Variants of an antibody Fv against sirohydrochlorin cobaltochelatase

A loop methionine, close to a lysine and an aspartate, distinguishes this site on archaeal sirohydrochlorin cobaltochelatase. The site also extends over helices bearing both aliphatic and charged side chains. All structures and outcomes described here are computed predictions, unverified by experiment.

Target sequence: MDDIGILVMGHGSKLPYNKEIVESVAEHLAKKHDVRVQAAYMGMNDPSIDEGLRMLAATGVKKIVAVPIFLAHGVHTLKDIPRILGVTEGKTESITVNGTAIEVSYAGPLGADERIADIAFSRVQEVL

Starting Fv: VH: EVTLKESGPALVKPTQTLTLTCTFSGFISGVLDVAAGWIRQPPGKALEWLANIIDEEEIYYNPSLKNRLTISKDTSKNQVVLTMTNMDPVDTATYYCARNTADGFKVWGQGTMVTVSS VL: DIQMTQSPSSLSASVGDRVTITCLASEDISNELAWYQQKPGKAPKLLIYAASYLYSGVPSRFSGSGSGTDYTLTISSLQPEDFATYYCQQNYDDPLTFGGGTKVEIK

In silico complex, binder last:
């Protein structure tokens, strides 16, 4: 994993909660898989996706996998993020970042997964 | 580095509509990916916030001006556009676009002076 | 609307001086306050966000403090490039509002 970096992308908001979740995901991924991970956001939070790509490239990785921390596809994951990255979902493109060519792949959102249902049931139990 | 530049007319007559364009550059893919806002400053006066746009569905206007303002984002041209109707001499100011964040306005354009007079 | 009252409106100081500028909000803004520097003919630049956090690239002689309604910008040792007008801005509630500015002039 030494030549691969992960860009975890969140929507962001004026309130801190989305940013805190995405940063937590980044920290867990980096710790669990011993991989370079950078959080980035659309809109109002820092770093932006552009800034996050530059920060991750500066660590010396040769490949970046960008993954949206979104439950499902929407306008942002289908339209905005692919335009920002210059990469279609499931594809890999060579992109110049900080004067260096880097391979960038765009992964899909979290989607349907039993692990999300387990989390939801835990929330149900908390109020029973 | 991401940079911003305002463009639009330097002179507008009273009652006319002002259209200002903020062009972003410096993105890796050349595509606008940040929130933006507009702020104005009359000569020798304090700054006044006009509008913010996070995306096409999330827009905020200064309530005192909201009936006169429209902000939009054209991601194909990397532009944020502000229109302001029914201009009056009191609207004479330097108009700035800026990158809007939860913490404030981080990157500003150089500003464009707009004079409203007969 | 949240009114931001800056004081003083102007001050004269010498290089090396400690400068303090205050900003009073008409209601509690929960540290959602930014400070900007503006030089003549130029756009403002962000210095401090969230009342006390230094923006990237801003010299450490700048600091912000305060809470609730009372906020302060301090320049610990004024430098020649610090002669400018300073604005506070609350980012707590719409409309976003700025203070009237503090012009820092060479003595």
């Amino acid at each position: 994993m030494d030549d691969i970096g992960i860009l975890v992308m969140g929507h962001g908001s004026k309130l801190p909660y989305n940013k805190e979740i995405v940063e937590s995901v980044a920290e867990h991924l980096a710790k669990k898989h011993d991989v370079r991970v950078q959080a980035a956001y659309m809109g109002m939070n820092d770093p932006s996706i552009d800034e996050g790509l530059r920060m991750l490239a500066a660590t010396g990785v040769k490949k970046i996998v960008a993954v949206p921390i979104f439950l499902a596809h929407g306008v942002h994951t289908l339209k905005d993020i692919p335009r920002i990255l210059g990469v279609t979902e499931g594809k890999t493109e060579s992109i110049t970042v900080n004067g260096t060519a880097i391979e960038v792949s765009y992964a899909g959102p979290l989607g349907a997964d039993e692990r999300i249902a387990d989390i939801a049931f835990s929330r149900v139990q908390e109020v029973l | 580095e991401v940079t911003l530049k305002e463009s639009g007319p330097a002179l507008v007559k009273p009652t006319q509509t002002l259209t200002l364009t903020c062009t972003f550059s410096g993105f890796i893919s050349g595509v606008l990916d940040v929130a933006a806002g507009w702020i104005r400053q009359p000569p020798g006066k304090a700054l006044e916030w006009l509008a913010n746009i996070i995306d096409e569905e999330e827009i905020y206007y200064n309530p005192s001006l909201k009936n006169r303002l429209t902000i939009s984002k054209d991601t194909s041209k990397n532009q944020v556009v502000l229109t302001m109707t029914n201009m009056d001499p009191v609207d004479t100011a330097t108009y700035y676009c800026a990158r809007n964040t939860a913490d404030g306005f981080k990157v500003w354009g150089q500003g464009t002076m707009v004079t409203v007079s007969s | 609307d949240i009114q931001m009252t800056q004081s003083p409106s102007s001050l004269s100081a010498s290089v090396g001086d400690r400068v303090t500028i205050t900003c009073l909000a008409s209601e509690d803004i929960s540290n959602e306050l930014a400070w900007y520097q503006q030089k003549p003919g130029k756009a403002p630049k962000l210095l401090i966000y969230a009342a006390s956090y230094l923006y990237s690239g801003v010299p450490s002689r700048f600091s912000g403090s305060g809470s609730g309604t009372d906020y302060t910008l301090t320049i610990s040792s004024l430098q020649p490039e610090d002669f400018a007008t300073y604005y506070c801005q609350q980012n707590y509630d719409d409309p976003l509002t700025f203070g009237g500015g503090t012009k820092v002039e060479i003595k």

The prefixes H: and L: mark the binder's heavy and light chains, each numbered sequentially; target residues carry no prefix. In the starting model, the methionine, Met44, lies against H:Ile54 and shares a backbone hydrogen bond with H:Ala102. CDR-H1 covers the helical residues Asp50, Arg54 and Ile84, while CDR-H3 pairs positive charges with Asp46. Each round modifies, and is compared with, the baseline, meaning the best design so far.

1. For L:Tyr92→Asn, the predicted binding outlook is neutral. Either side chain at this CDR-L3 position only grazes Lys14, which suggests that the aromatic ring contributes little. The starting design remains the baseline.

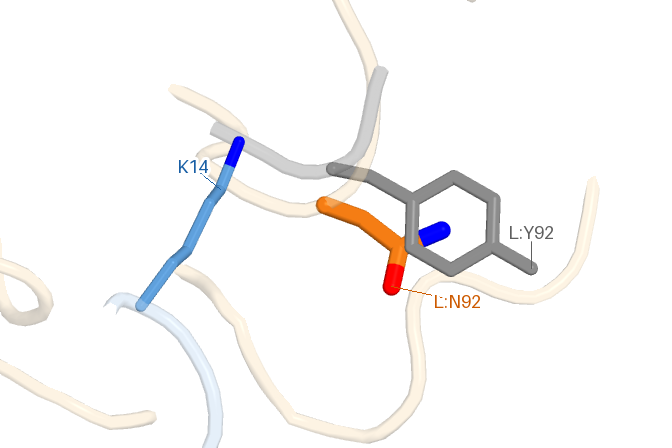
L:Tyr92→Asn, with the old side chain in gray, the new one in orange and the target's Lys14 in blue. Dashes in these pictures mark polar contacts in a single prediction; some don't hold up in repeat predictions, and the text doesn't count them.

2. There is reason to expect that H:Gly26→Glu + H:Asp55→Asn strengthens binding. H:Glu26 loses the glycine's backbone hydrogen bond to Arg54, and H:Asn55, in CDR-H2, gives up a hydrogen bond to His76. H:Leu32 meanwhile settles against Arg83 and Ile84. This packing or the removal of charge at H:55 may help, but neither change is tested alone. Both enter the baseline.

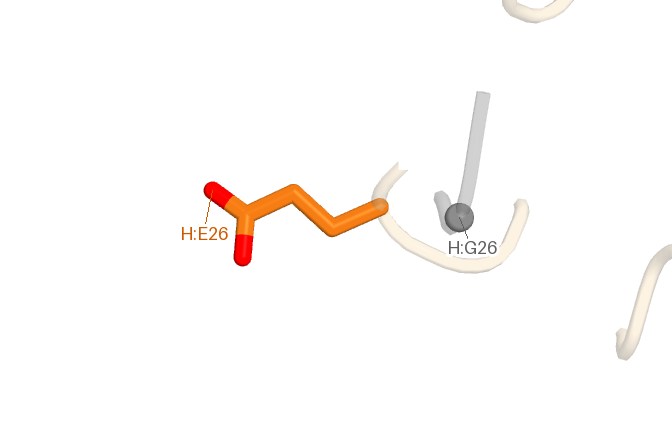
H:Gly26→Glu, with no target residue near enough to draw.

3. Introducing H:Asn55→Leu + H:Glu58→Asn + H:Ala102→Phe sharply decreases predicted affinity, and the model finds no reliable binding position. The replaced CDR-H2 residues only brush His76 and His11, whereas H:Ala102 rests on Lys14 and bonds to the Met44 backbone. A phenyl ring may be too large for that close approach, although the other changes could contribute. The baseline stands.

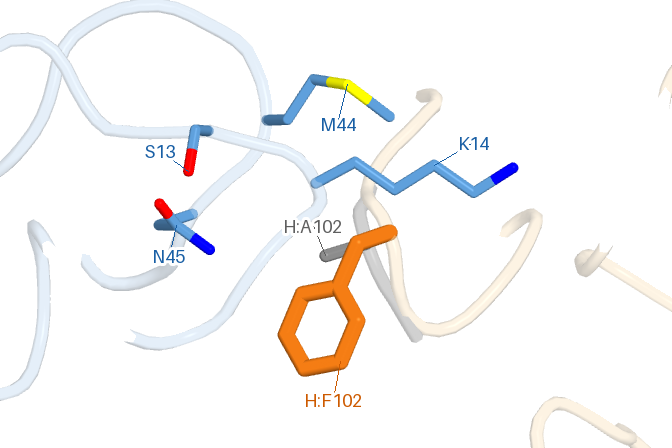
H:Ala102→Phe, laid onto the earlier pose beside Ser13, Lys14, Met44 and Asn45.

4. For H:Val34→Leu + H:Ala102→Ile + L:Asp93→Arg, the computed outlook is strongly negative, with no dependable complex. Branched isoleucine may crowd the alanine's place between Lys14 and Met44. Arginine also brings positive charge near Lys14, and leucine enlarges a residue that only skims Gly43 and Ser48. These effects cannot be separated, and none of the changes is kept.

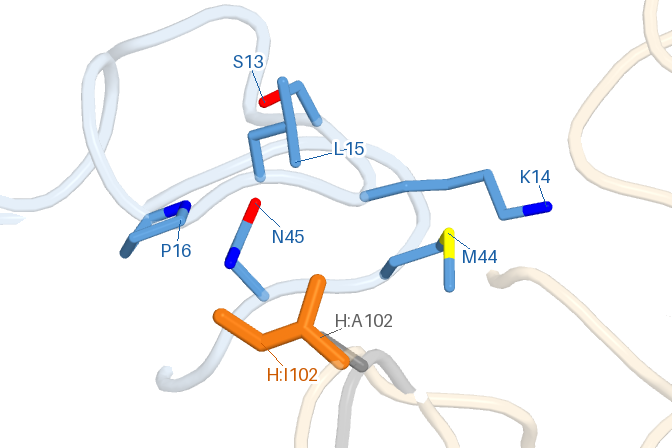
H:Ala102→Ile with target residues including Lys14, Pro16, Met44 and Asn45.

5. H:Glu26→Gly + H:Phe27→Ser + H:Ser29→Asn is expected to make binding stronger. The restored glycine regains its backbone bond to Arg54, while H:Ser27 gives up the ring's packing against Asp50. Where H:Ser29 simply rests on Ile84, asparagine hydrogen-bonds to the backbone of Ile84 and Leu85 and lies against Leu85 and Gly86. Its longer reach and amide group plausibly suit this helix end, though the gain belongs to the whole set. All three changes carry forward.

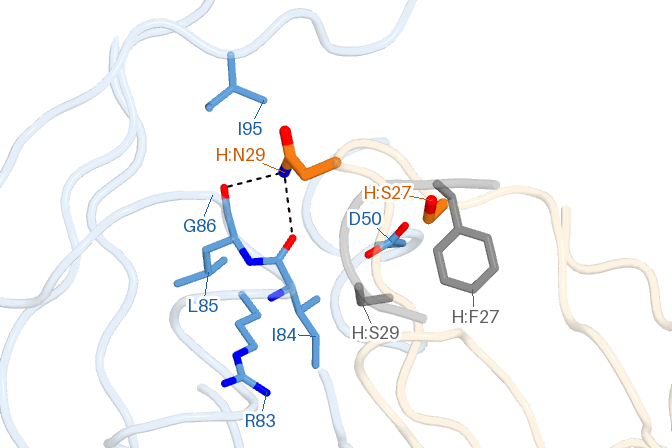
H:Ser29→Asn + H:Phe27→Ser near Asp50, Ile84, Leu85 and Gly86, with the old binder laid onto the new pose.

6. Introducing H:Gly26→Glu + H:Asn55→Arg leaves modelled affinity about the same. Arginine trades the asparagine's contact with His76 for hydrogen bonds and packing at His11. However, the H:26 bond to Arg54 disappears, and H:Ile28 loses its hold on Asp50 and Leu53. Gains in one loop may offset losses in the other. The baseline is unchanged.

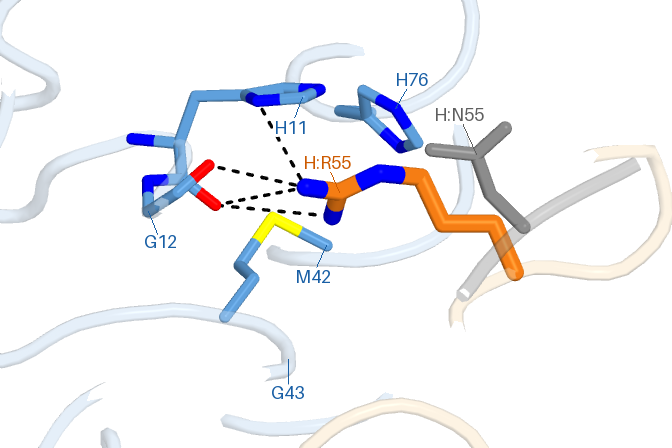
H:Asn55→Arg with His11, Gly12, Met42, Gly43 and His76.

7. The predicted outlook for H:Asn29→Ser + H:Val31→Ile + H:Ile54→Leu is strongly negative, and the binder cannot be placed with confidence. Serine removes the amide that bonds to Ile84 and Leu85. The other changes reshape side chains fitted against Arg83 and Ile84 (H:31) and Met44 (H:54). Although each is chemically conservative, together they may disturb too much of the interface. The set is dropped.

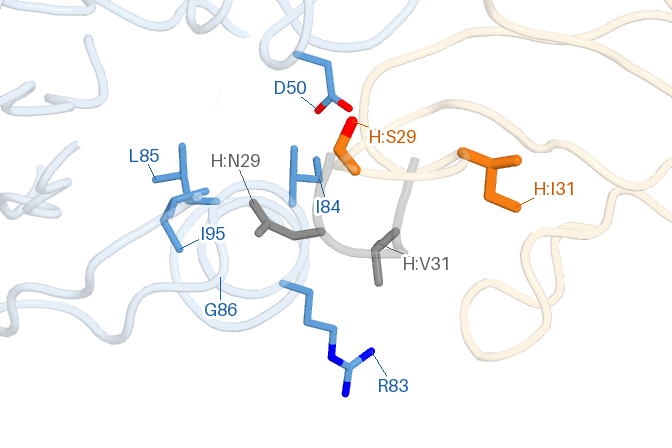
H:Asn29→Ser + H:Val31→Ile, laid onto the earlier pose near Arg83, Ile84, Leu85 and Gly86.

8. There is reason to expect that H:Arg99→His weakens binding. The CDR-H3 arginine forms a salt bridge with Asp46, whereas histidine makes only glancing contact with Gly43 and Asp46. Being shorter and mostly uncharged, it probably cannot replace that ion pair. Arginine stays.

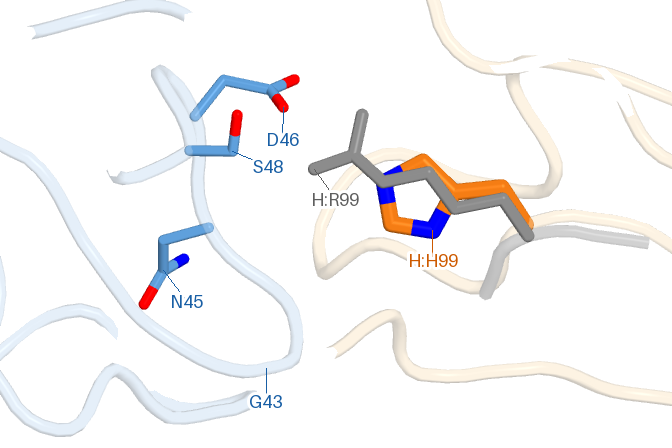
H:Arg99→His with Gly43, Asn45, Asp46 and Ser48.

9. Introducing H:Thr101→Tyr + L:Tyr92→Trp greatly lowers computed affinity. H:Tyr101 presses against Asp46, which threonine hardly reaches, and tryptophan remains at the fringe of Lys14. Elsewhere, H:Asn29 loses its packing with Leu85 and Gly86, and H:Asp33 leaves Met42. The added bulk may shift the binder at the expense of CDR-H1, despite a new salt bridge from H:Arg99 to Glu51. Neither change is retained.

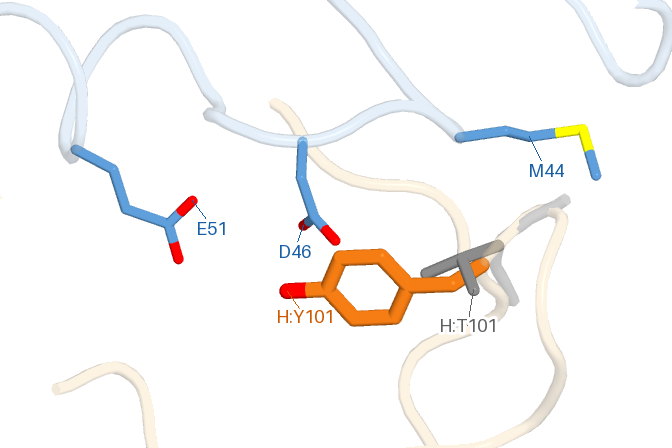
H:Thr101→Tyr with Met44, Asp46 and Glu51.

10. For H:Ile28→Leu, the modelled outlook is neutral. Isoleucine lies against Asp50, Leu53, Arg54 and Val97, while leucine holds no lasting contact. The loop appears to compensate: H:Leu32 meets Arg83 and Ile84, and H:Asn29 moves its hydrogen bonding to the Arg83 backbone. A well-packed residue is therefore not necessarily irreplaceable. The baseline keeps isoleucine.

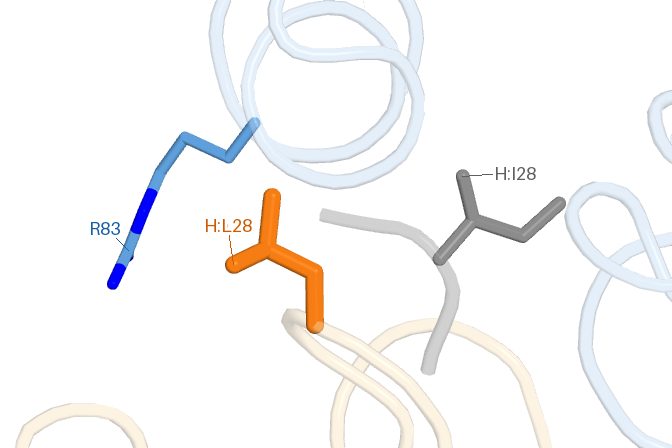
H:Ile28→Leu and Arg83, with the old binder laid onto the new pose.

11. H:Ile54→Leu + L:Asp93→Leu is expected to make binding weaker. H:Leu54 still lies against Met44, and L:Leu93 loses only a marginal contact with Lys14, so the contacts explain little. Altered branching beside the methionine or loss of a negative charge near the lysine could be responsible. The baseline stands.

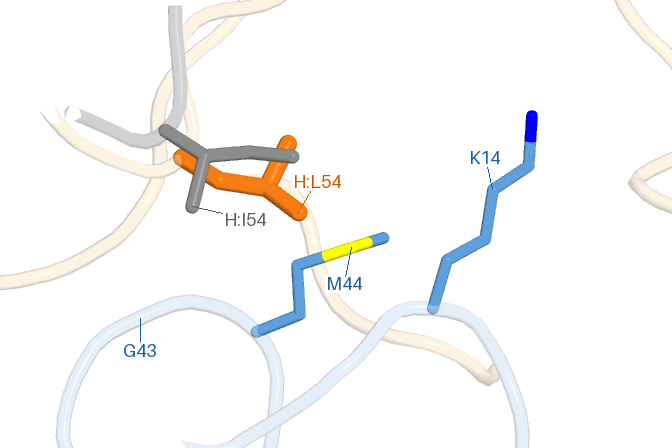
H:Ile54→Leu with Lys14, Gly43 and Met44.

12. Introducing L:Tyr92→Leu increases predicted affinity. Leucine, like tyrosine, only grazes Lys14, so the contacts do not account for the gain. Smaller size alone is an unlikely reason, since asparagine is neutral in round 1, albeit on an earlier baseline. L:Leu92 carries forward.

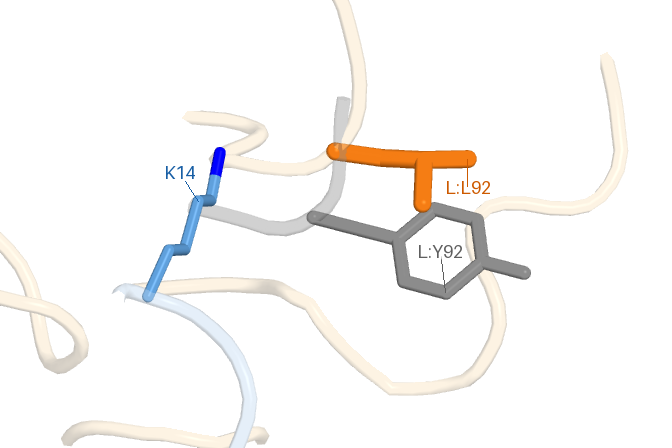
L:Tyr92→Leu beside Lys14.

13. The computed outlook for H:Asp33→Ser + L:Asn91→Ser is negative. L:Ser91 preserves the backbone bond to Lys14. H:Ser33 turns to Asp50 and Ile84 in place of the aspartate's packing against Met42 and bond to the Gly43 backbone, and H:Asn29 loses packing with Leu85 and Gly86. This points toward the heavy-chain change without isolating it. Both changes are dropped.

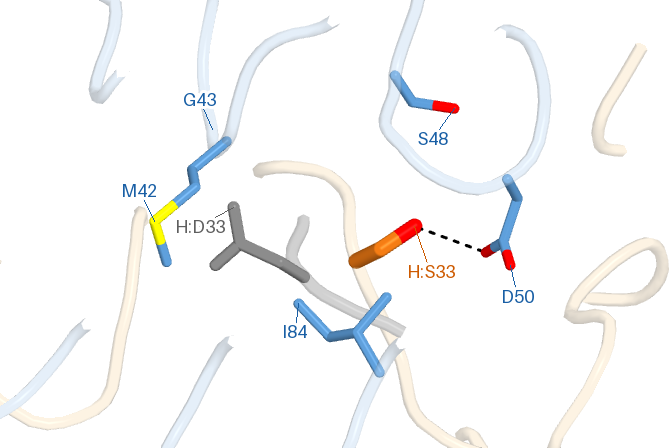
H:Asp33→Ser with Met42, Gly43, Ser48, Asp50 and Ile84.

14. There is reason to expect that H:Glu58→His + H:Arg99→His + H:Asn100→Ile makes binding far weaker, and no credible complex emerges. H:Arg99 bonds to the Asn45 backbone and pairs with Asp46, and histidine alone is unfavorable there in round 8. H:Glu58 and H:Asn100 only skim His11 and Met44, respectively, but replacing them may deepen the loss. The baseline is retained.

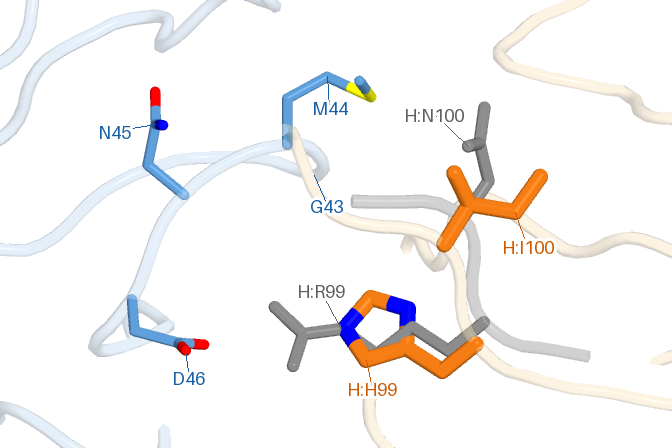
H:Arg99→His + H:Asn100→Ile with Gly43, Met44, Asn45 and Asp46.

15. Introducing H:Val31→Leu + H:Asn100→Tyr greatly decreases modelled affinity. Tyrosine makes fuller contact with Met44 than asparagine does, but leucine loses the valine's seat on Arg83 and Ile84. A compact side chain may fit that helix better, consistent with round 7, or the new ring may strain CDR-H3. Neither change is adopted.

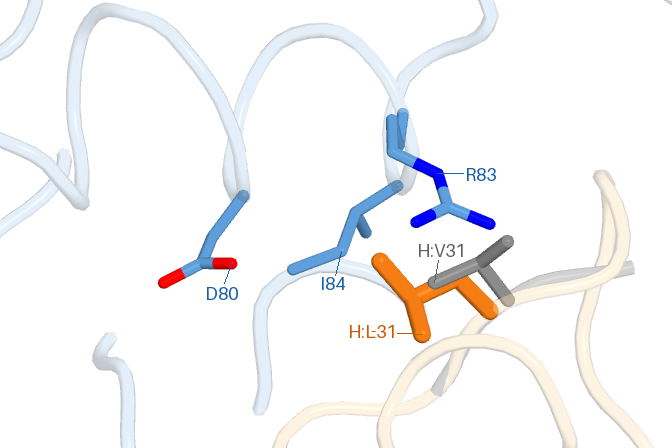
H:Val31→Leu with Asp80, Arg83 and Ile84.

16. For H:Asn29→Trp, the predicted outlook is strongly negative. Tryptophan rests on Ile84 without the asparagine's hydrogen bonds to the target backbone, and neighboring H:Ile28 loses its packing against Asp50, Leu53 and Arg54. The large ring probably both removes a polar anchor and displaces the loop. Asparagine stays.

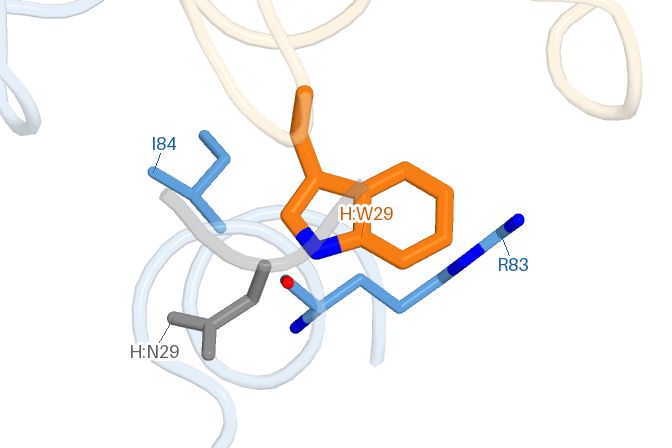
H:Asn29→Trp near Arg83 and Ile84, with the old binder laid onto the new pose.

17. H:Asp33→Ala is expected to weaken binding. Alanine bonds to Gly43 through its own backbone and contacts Asp50 instead of Met42. Farther along the loop, H:Gly26 and H:Ile28 lose their backbone bonds to Arg54 and Asp50. New contacts, including a salt bridge from H:Glu56 to Lys79, apparently fail to compensate. Together with round 13, this suggests that aspartate helps position CDR-H1. The baseline keeps it.

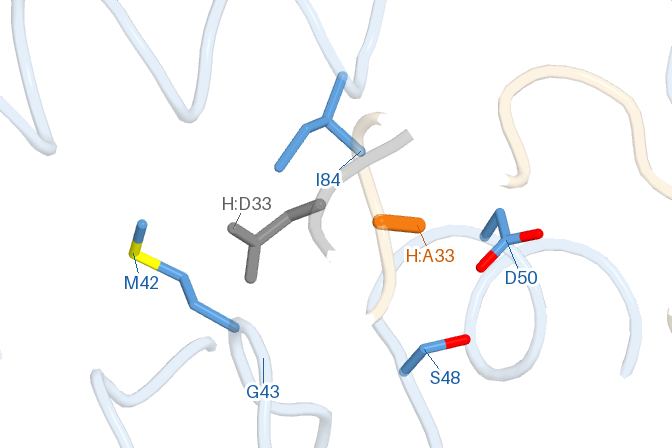
H:Asp33→Ala with Met42, Gly43, Ser48, Asp50 and Ile84.

The best design overall is the baseline from round 12, which differs from the start by H:Phe27→Ser + H:Ser29→Asn + H:Asp55→Asn + L:Tyr92→Leu. Its predicted binding ranks far above that of the start, and its interface is modelled with moderate confidence.

Final Fv: VH: EVTLKESGPALVKPTQTLTLTCTFSGSINGVLDVAAGWIRQPPGKALEWLANIINEEEIYYNPSLKNRLTISKDTSKNQVVLTMTNMDPVDTATYYCARNTADGFKVWGQGTMVTVSS VL: DIQMTQSPSSLSASVGDRVTITCLASEDISNELAWYQQKPGKAPKLLIYAASYLYSGVPSRFSGSGSGTDYTLTISSLQPEDFATYYCQQNLDDPLTFGGGTKVEIK

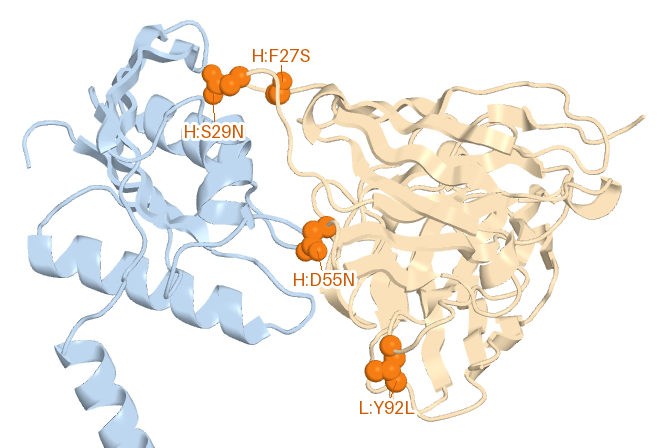
The final complex, with the target in pale blue, the binder in pale orange and the side chains that differ from the start as orange spheres.

The predictions favor a binder that combines well-placed polar groups with compact packing. Single changes give the clearest support to an amide at H:29 for the Ile84 and Leu85 backbone, an aspartate at H:33 beside Met42 and Gly43, and a long, positively charged arginine at H:99, which joins H:Lys106 in pairing with Asp46. Combined changes argue less directly for keeping valine at H:31 against Arg83 and Ile84, isoleucine at H:54 against Met44, and a small alanine at H:102 between Lys14 and Met44.

H:Gly26 and L:Asn91 supply backbone hydrogen bonds, and H:Ile28 packs broadly, although leucine is tolerated there. Leucine is preferred at L:92 for reasons the contacts do not reveal. The predictions disfavor bulk at H:29 and probably H:102, loss of the charged side chains at H:33 and H:99, and variants that gain aromatic contacts in CDR-H3 while loosening the fit of CDR-H1.